Designing a minibinder for an HU domain protein

The target is an HU domain-containing protein from a Bacteroidales bacterium, possibly a single domain of a larger protein.

Target sequence: MSIRYIRIMRKISVGATPGEKFLAKIFMGEAYDFNKIAEMIAETSAMSEGDIMSVLKQLEKVISWQLLMGHPVKLGMLGTFYPGISAKAVNTFEEVTPETIRRIYCRFRPSVWLNKELREAKKSIEELDVKGYQPKPVPPTGN

Starting binder, 74 residues: DFRLSDEEIERFASAVIKLARIAAEAKRRGHPAAPLFDSLARSAMPLVVNLVAETNGPEEGRRQYERLRRAFRQ

Computed backbone of the complex, before any changes:
Amino acid sequence: MSIRYIRIMRKISVGATPGEKFLAKIFMGEAYDFNKIAEMIAETSAMSEGDIMSVLKQLEKVISWQLLMGHPVKLGMLGTFYPGISAKAVNTFEEVTPETIRRIYCRFRPSVWLNKELREAKKSIEELDVKGYQPKPVPPTGN
Amino acid sequence: DFRLSDEEIERFASAVIKLARIAAEAKRRGHPAAPLFDSLARSAMPLVVNLVAETNGPEEGRRQYERLRRAFRQ
């Protein structure tokens, strides 16, 4: 199992050594949806994909409702969802109302275990012939 | 109203029990993801209990806790 990466160039105009710099960028695979996840789980259990999909949907509801009630949601070895509020500042305590809230949002913080697994993951270069960010060859400077 | 129906509570509790079964089967088959399934199931149980306790009161929460913890003794 490995994390795939590509090589990209960024032009940096500030700092000690300005110029073209080269760095790794993650090469993301397709997103797995609940259908794919249910299929994978069905391979390891006596339960049908339909039963597994029902479980996933109920878990989704429980997580969402707990967050909407203002509680962080800890998902064991995966991490924790945290609810938060963005609001405009007002001059008095009494002026704080639901209308001063711009949005309620959620952040995810991976667990210490998951972060460790990611840090220790093998890295492999993705071939760029299909999709890549390699700079194209510079044409000759002569006309 | 802020109370869960008996049907909603049953669906949430059933999902925890089924998730525990998924974890147990993965362990029996020696699947490398078995610890992750177990961790998720054990996280889902207190989420459901806490939700029920908050919406329908601590007695209903305790009842669901006693029911659901049995799914993890096997």

The site spans the target's helical and loop residues from Ile41 to Met69, continues from His71 to Leu78, and includes Trp113. The binder faces it with two helices. All structures and binding effects here are computed, and none is measured. Each design mutates the parent, meaning the best binder so far, and is compared with it.

1. Q: Binder Arg29 rests on target Thr44 and Ser45, while binder Ser39 touches target Met77 and hydrogen-bonds to its backbone. Do Arg29 to Thr and Ser39 to Leu tend to improve or spoil predicted binding?

A: They spoil it badly, and the parent stays. No reliable complex emerges. Leucine cannot make serine's hydrogen bond, but either mutation could be responsible.

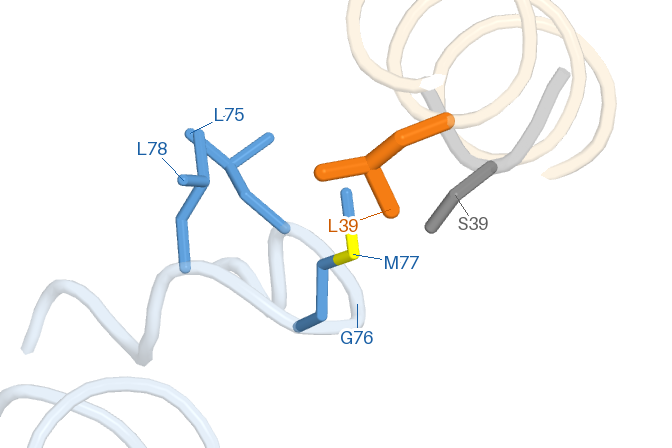
Ser39 to Leu near target Gly76 and Met77, with the old side chain gray, the new one orange and target residues blue. In every panel, a dashed line is a polar contact in that particular model; the text follows the consensus of the predictions, so the two can differ.

2. Q: True or false: changing binder Arg29 to Lys, where it meets target Thr44 and Ser45, is predicted to favor binding.

A: False; predicted binding is about the same, and the parent stays. Lysine hydrogen-bonds to the target's Thr44 backbone, so one long, positive side chain can apparently replace another.

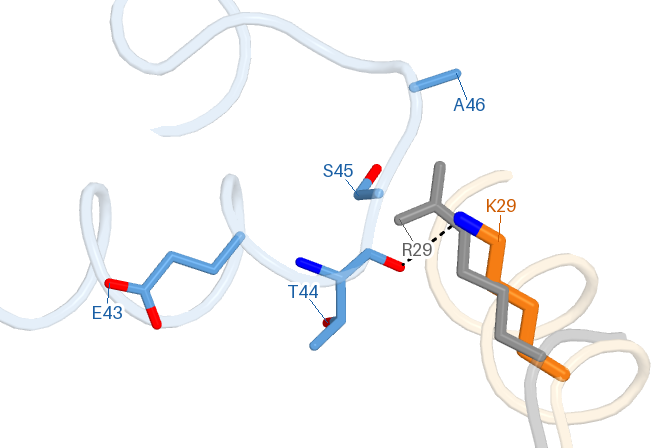
Arg29 to Lys beside target Thr44 and Ser45.

3. Q: Binder Leu36 lies against target Met77 and Trp113, and binder Leu47 against target Val73. What are Leu36 to Ala and Leu47 to Ile likely to do to binding?

A: Diminish it, by prediction, so both are dropped. Ile47 meets target Val62, Gln66 and Val73, but Ala36 only grazes Met77. Lost hydrophobic cover at 36 is a plausible, unisolated cause.

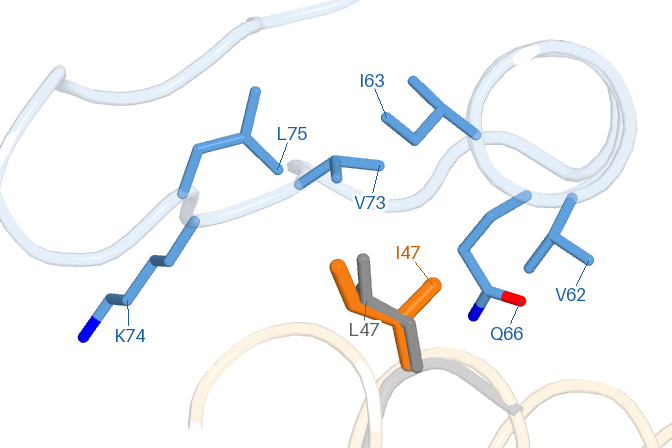
Leu47 to Ile among target Val62, Gln66 and Val73.

4. Q: Binder Leu51 sits against target Trp65. Would Leu51 to Lys strengthen the modelled grip?

A: No, it weakens it greatly and is discarded. The binder has no dependable placement. Probably a charged side chain is a poor substitute for leucine's snug hydrophobic fit.

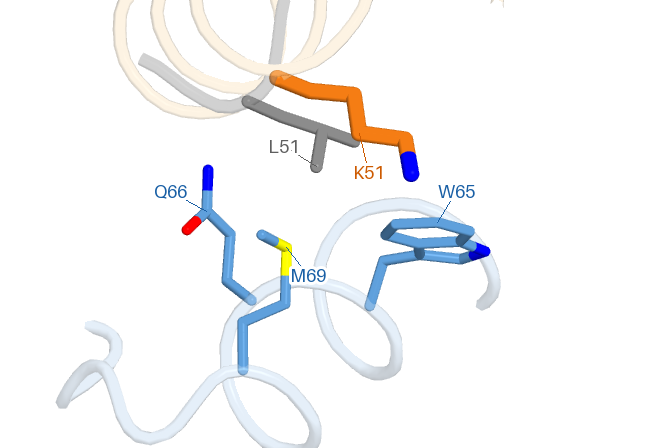
Leu51 to Lys near target Trp65, Gln66 and Met69.

5. Q: Binder Glu25 touches target Ser45, and binder Leu51 touches target Trp65. Do Glu25 to Leu and Leu51 to Trp tend to help or harm predicted binding?

A: They harm it severely, and neither is kept. The complex is again uncertain. Position 51 may need leucine's size as well as its hydrophobicity, though the second mutation clouds that reading.

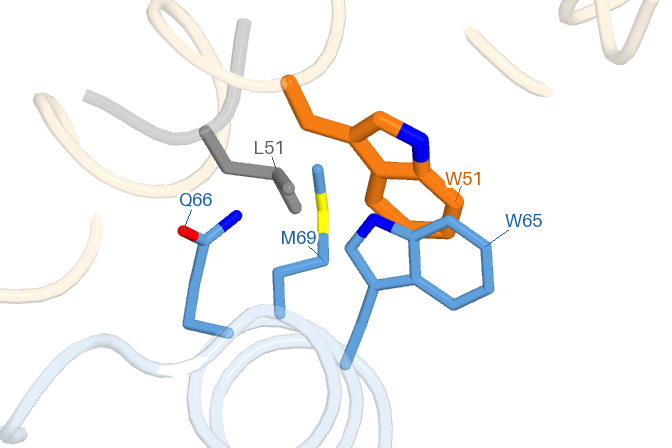
Leu51 to Trp near target Trp65, Gln66 and Met69.

6. Q: Binder Leu19 contacts target Val55, and binder Phe37 contacts target Ile41. True or false: Leu19 to Ile with Phe37 to Gln should favor binding.

A: False; the pair is predicted to disfavor it, and the parent stays. Ile19 still meets Val55, while Gln37 has no lasting target contact. A polar group may suit 37 poorly, or isoleucine's branching may suit 19 poorly.

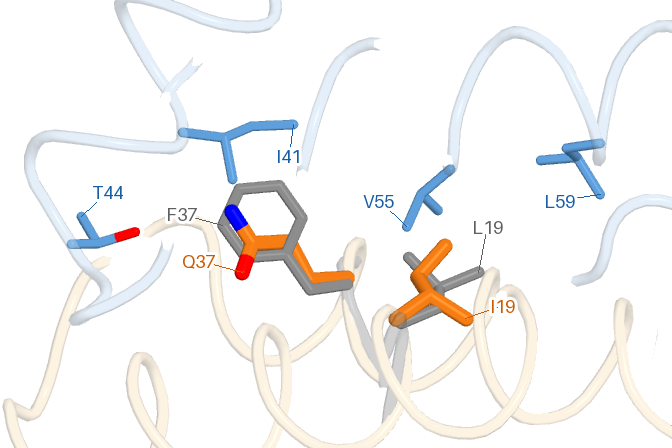
Leu19 to Ile and Phe37 to Gln, with target Val55 and Ile41.

7. Q: Binder Pro35 only brushes target Met77. What is Pro35 to Asn likely to do to binding?

A: Next to nothing in the prediction, so proline stays. Asparagine settles against Met77, but this seemingly peripheral contact brings no evident gain.

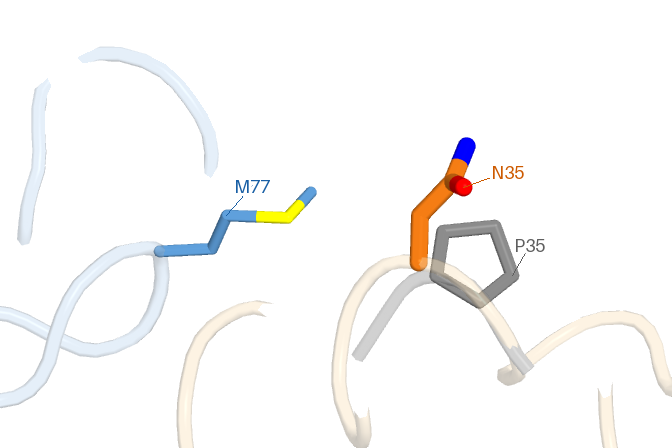
Pro35 to Asn beside target Met77.

8. Q: Binder Ser43 nestles against target Leu75 and hydrogen-bonds to the backbone of target Gly76. Would Ser43 to Leu tighten the computed grip?

A: No, it loosens it drastically and is dropped. No trustworthy bound arrangement appears. Leucine removes the hydroxyl and probably crowds the target's backbone.

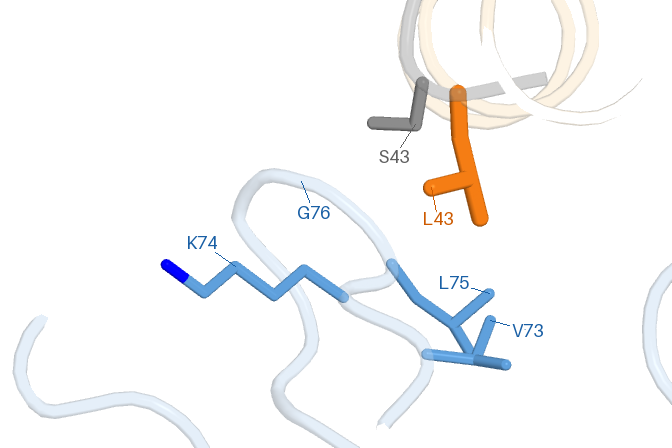
Ser43 to Leu near target Leu75 and Gly76.

9. Q: Binder Phe12 covers target Gln58, Lys61, Val62 and Trp65, and binder Ser43 meets target Leu75 and Gly76. Do Phe12 to Leu and Ser43 to Leu tend to improve or spoil predicted binding?

A: They spoil it badly, and the parent stays. The pose is unreliable. Leu43 does as much alone, so this says little about position 12.

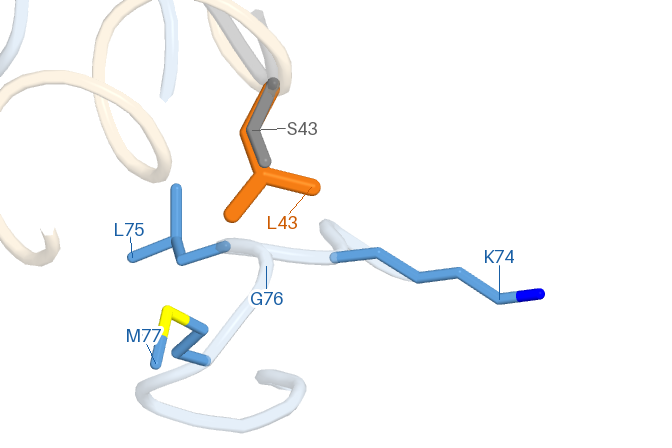
Ser43 to Leu, overlaid on the parent's pose, near target Leu75 and Gly76.

10. Q: Binder Glu8 grazes target Trp65, and binder Asn50 grazes target Gln66. True or false: Glu8 to Thr with Asn50 to Leu is expected to favor binding.

A: False; predicted binding is far worse, and both are discarded. No convincing complex forms, which the faint original contacts do not explain.

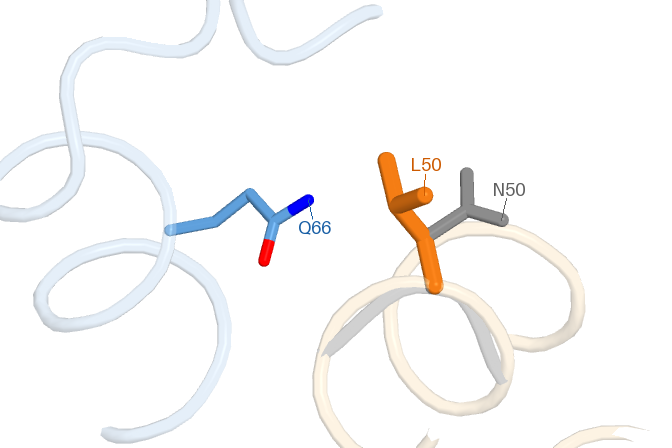
Asn50 to Leu, overlaid on the parent's pose, near target Gln66.

11. Q: Binder Ala44 hardly reaches target Leu59. What is Ala44 to Phe likely to do to binding?

A: Enhance it, by prediction, and this design becomes the parent. The ring lies against target Gln58, Leu59 and Val62, apparently filling a largely hydrophobic space that alanine leaves empty.

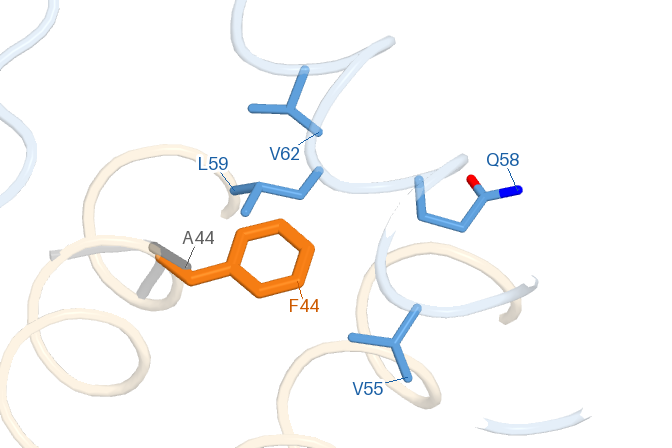
Ala44 to Phe among target Gln58, Leu59 and Val62.

12. Q: Binder Phe12 spans target Gln58, Lys61, Val62 and Trp65, while binder Glu25 meets target Ser45. Would Phe12 to Thr and Glu25 to Leu strengthen the modelled grip?

A: No, it stays roughly where it was, and neither is kept. Thr12 hydrogen-bonds to target Gln58 and touches Val62, and Leu25 meets target Met47. Binder Thr55 gains target Met69, while binder Arg29 loses Ser45. The ring at 12 seems replaceable, and tolerance of Leu25 here casts suspicion on Trp51 in design 5.

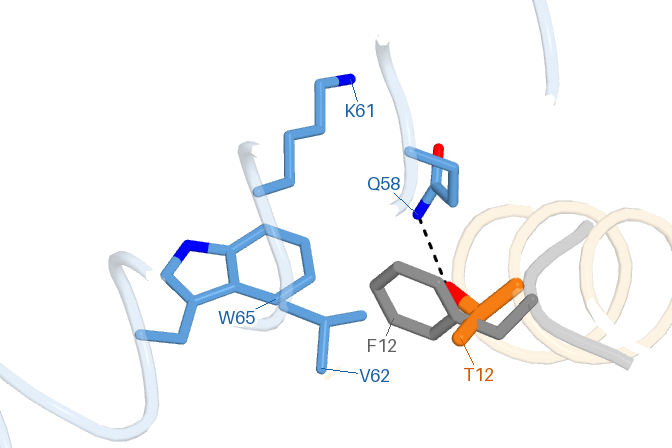
Phe12 to Thr near target Gln58 and Val62.

13. Q: Binder Ser39 touches target Met77 and hydrogen-bonds to its backbone. Does Ser39 to Met tend to improve or spoil predicted binding?

A: It tends to spoil it, so serine stays. Methionine contacts target Gly76, Met77 and Leu78, and binder Thr55 reaches target Met69. The extra packing apparently cannot repay the lost hydrogen bond.

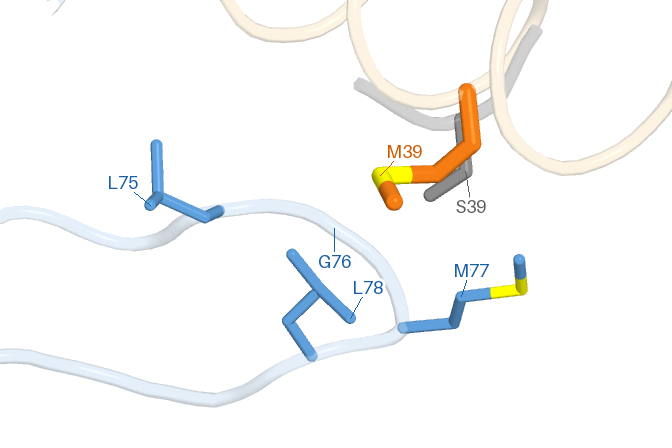
Ser39 to Met against target Gly76, Met77 and Leu78.

14. Q: Binder Glu25 contacts target Ser45, and binder Leu36 contacts target Met77 and Trp113. True or false: Glu25 to Asp with Leu36 to Phe is predicted to favor binding.

A: True, and both join the parent. Asp25 lightly touches target Ser45 and Ala46, while Phe36 reaches target Leu78. A larger ring may cover this hydrophobic patch better, but the two effects cannot be separated.

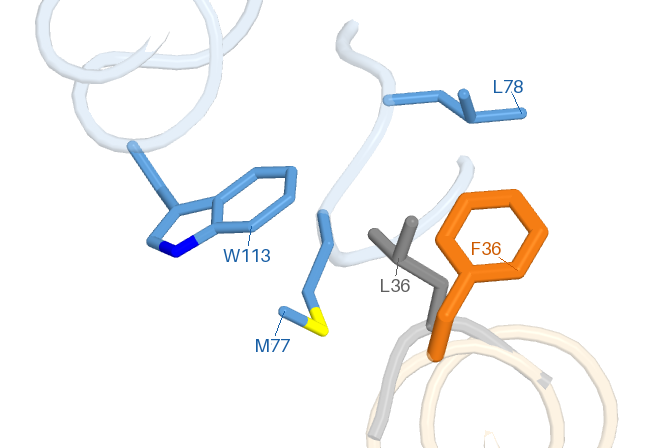
Leu36 to Phe near target Met77, Leu78 and Trp113.

15. Q: Binder Phe12 lies across target Gln58, Lys61, Val62 and Trp65, and binder Leu19 on target Val55. What are Phe12 to Ser and Leu19 to Phe likely to do to binding?

A: Enhance it, by prediction, and both are carried forward. Ser12 hydrogen-bonds to target Gln58, and Phe19 covers target Val55 and Leu59. Binder Glu8 gains a hydrogen bond to Gln58, a salt bridge with Lys61 and contact with Trp65, perhaps using the vacated space. Binder Lys18 loses its salt bridge to target Asp51, binder Arg29 loses Ser45, and binder Leu40 loses Leu59. The credit belongs to the pair.

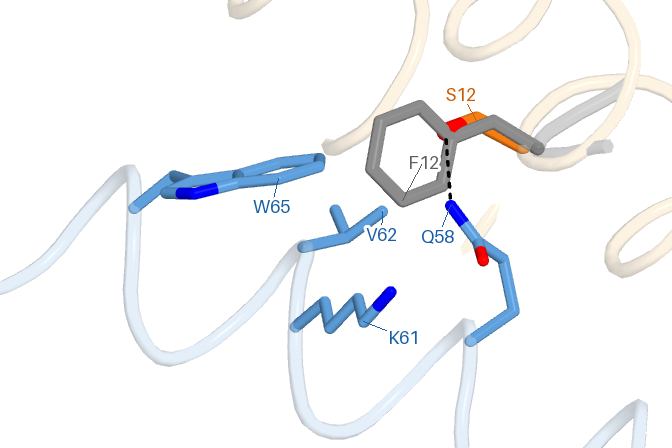
Phe12 to Ser near target Gln58, Lys61 and Trp65.

16. Q: Binder Arg21 skims target Met47. Binder Arg29 now touches target Thr44 and hydrogen-bonds to the backbone of target Glu43. Would Arg21 to Glu and Arg29 to Lys strengthen the computed grip?

A: No, it changes little, and the parent stays. Glu21 rests on Met47, and Lys29 keeps Thr44 without the hydrogen bond. Lysine again seems an adequate stand-in.

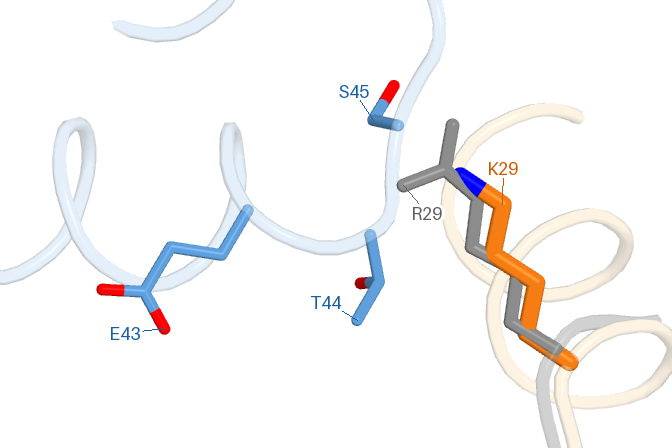
Arg29 to Lys near target Glu43 and Thr44.

17. Q: Binder Arg29 engages target Thr44 and the Glu43 backbone, and binder Ser39 hydrogen-bonds to the target's Met77 backbone. Do Arg29 to Ser and Ser39 to Leu tend to help or harm predicted binding?

A: They harm it and are dropped. Ser29 scarcely reaches Thr44, and Leu39 touches Met77 without a hydrogen bond. Binder Glu8 loses its salt bridge to target Lys61, and binder Phe36 loses Met77. This fits a need for serine at 39, though shortening 29 may contribute.

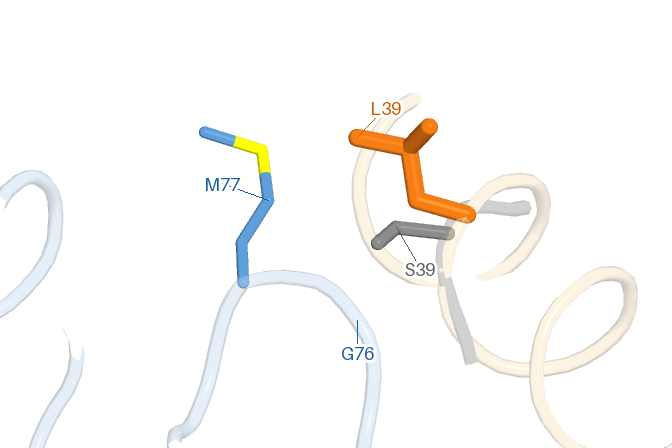
Ser39 to Leu beside target Gly76 and Met77.

18. Q: Binder Phe37 touches target Ile41, while binder Met45 has no persistent target contact. True or false: Phe37 to Leu with Met45 to Lys should favor binding.

A: False; predicted binding is about unchanged, and the parent stays. Neither new residue holds a target contact. The contact from 37 to Ile41 thus looks dispensable, and its loss alone probably does not explain design 6.

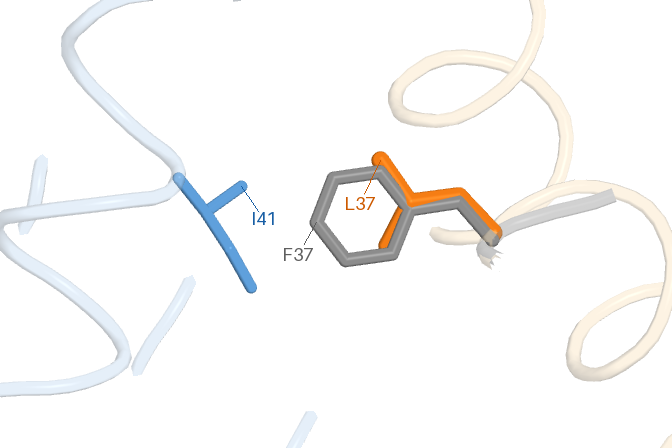
Phe37 to Leu near target Ile41.

19. Q: Binder Glu8 bonds with target Gln58 and Lys61 and touches Trp65. Binder Ile22 fits among target Ile41, Met47 and Ile52. What are Glu8 to Phe and Ile22 to Trp likely to do to binding?

A: Diminish it, by prediction, so neither is kept. Phe8 meets target Lys61, Val62 and Trp65 without polar bonds, and Trp22 keeps Met47 and Ile52 but not Ile41. Binder Arg29 gains a hydrogen bond to the target's Thr44 backbone, while binder Asp25 loses its hydrogen bonds to target Ser45 and Ala46. Lost polar bonds and crowding could both contribute.

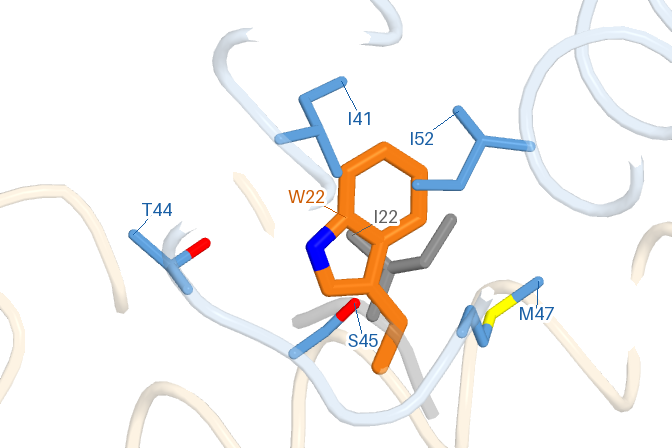
Ile22 to Trp among target Ile41, Met47 and Ile52.

The best binder is design 15, which combines Ala44 to Phe, Glu25 to Asp, Leu36 to Phe, Phe12 to Ser and Leu19 to Phe. It is predicted to bind far better than the start, with a confidently modelled interface.

Final sequence: DFRLSDEEIERSASAVIKFARIAADAKRRGHPAAPFFDSLARSFMPLVVNLVAETNGPEEGRRQYERLRRAFRQ

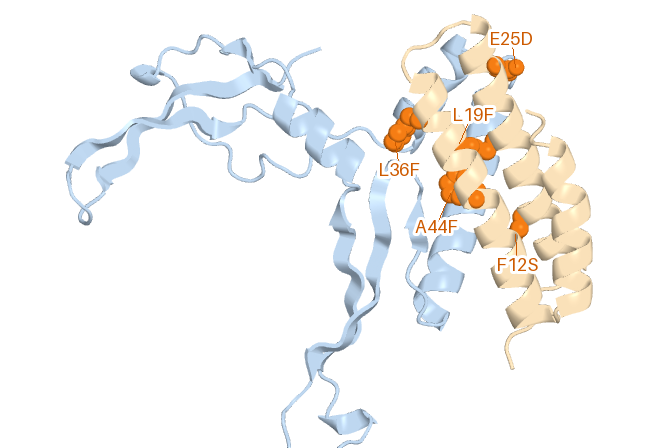
The final complex, with the target pale blue, the binder pale orange and side chains that differ from the start as orange spheres.

For this target, the predictions favor a hydrophobic center edged with polar bonds. Binder Phe44, against target Leu59, Ile63 and Leu75 in the final model, is the only gain traced to a single mutation. They also favor binder Phe19 on target Val55 and Leu59, and binder Phe36 on target Met77, Leu78 and Trp113, though each arrives with a partner. Medium-sized aliphatic residues appear to suit binder positions 22, 47 and 51, especially Leu51 beside target Trp65.

At the edges, the predictions favor serines at binder 39 and 43, which hydrogen-bond to the target's Met77 and Gly76 backbones. Binder Ser12 and Glu8 engage target Gln58, with Glu8 also pairing with Lys61. Binder Asp25 bonds to the target's Ser45 and Ala46, and either arginine or lysine serves at binder 29.

The predictions disfavor bulky hydrophobic replacements for Ser39 or Ser43 and lysine at 51. Less certainly, they disfavor tryptophan at 22 or 51, alanine at 36 and removing the glutamate at 8.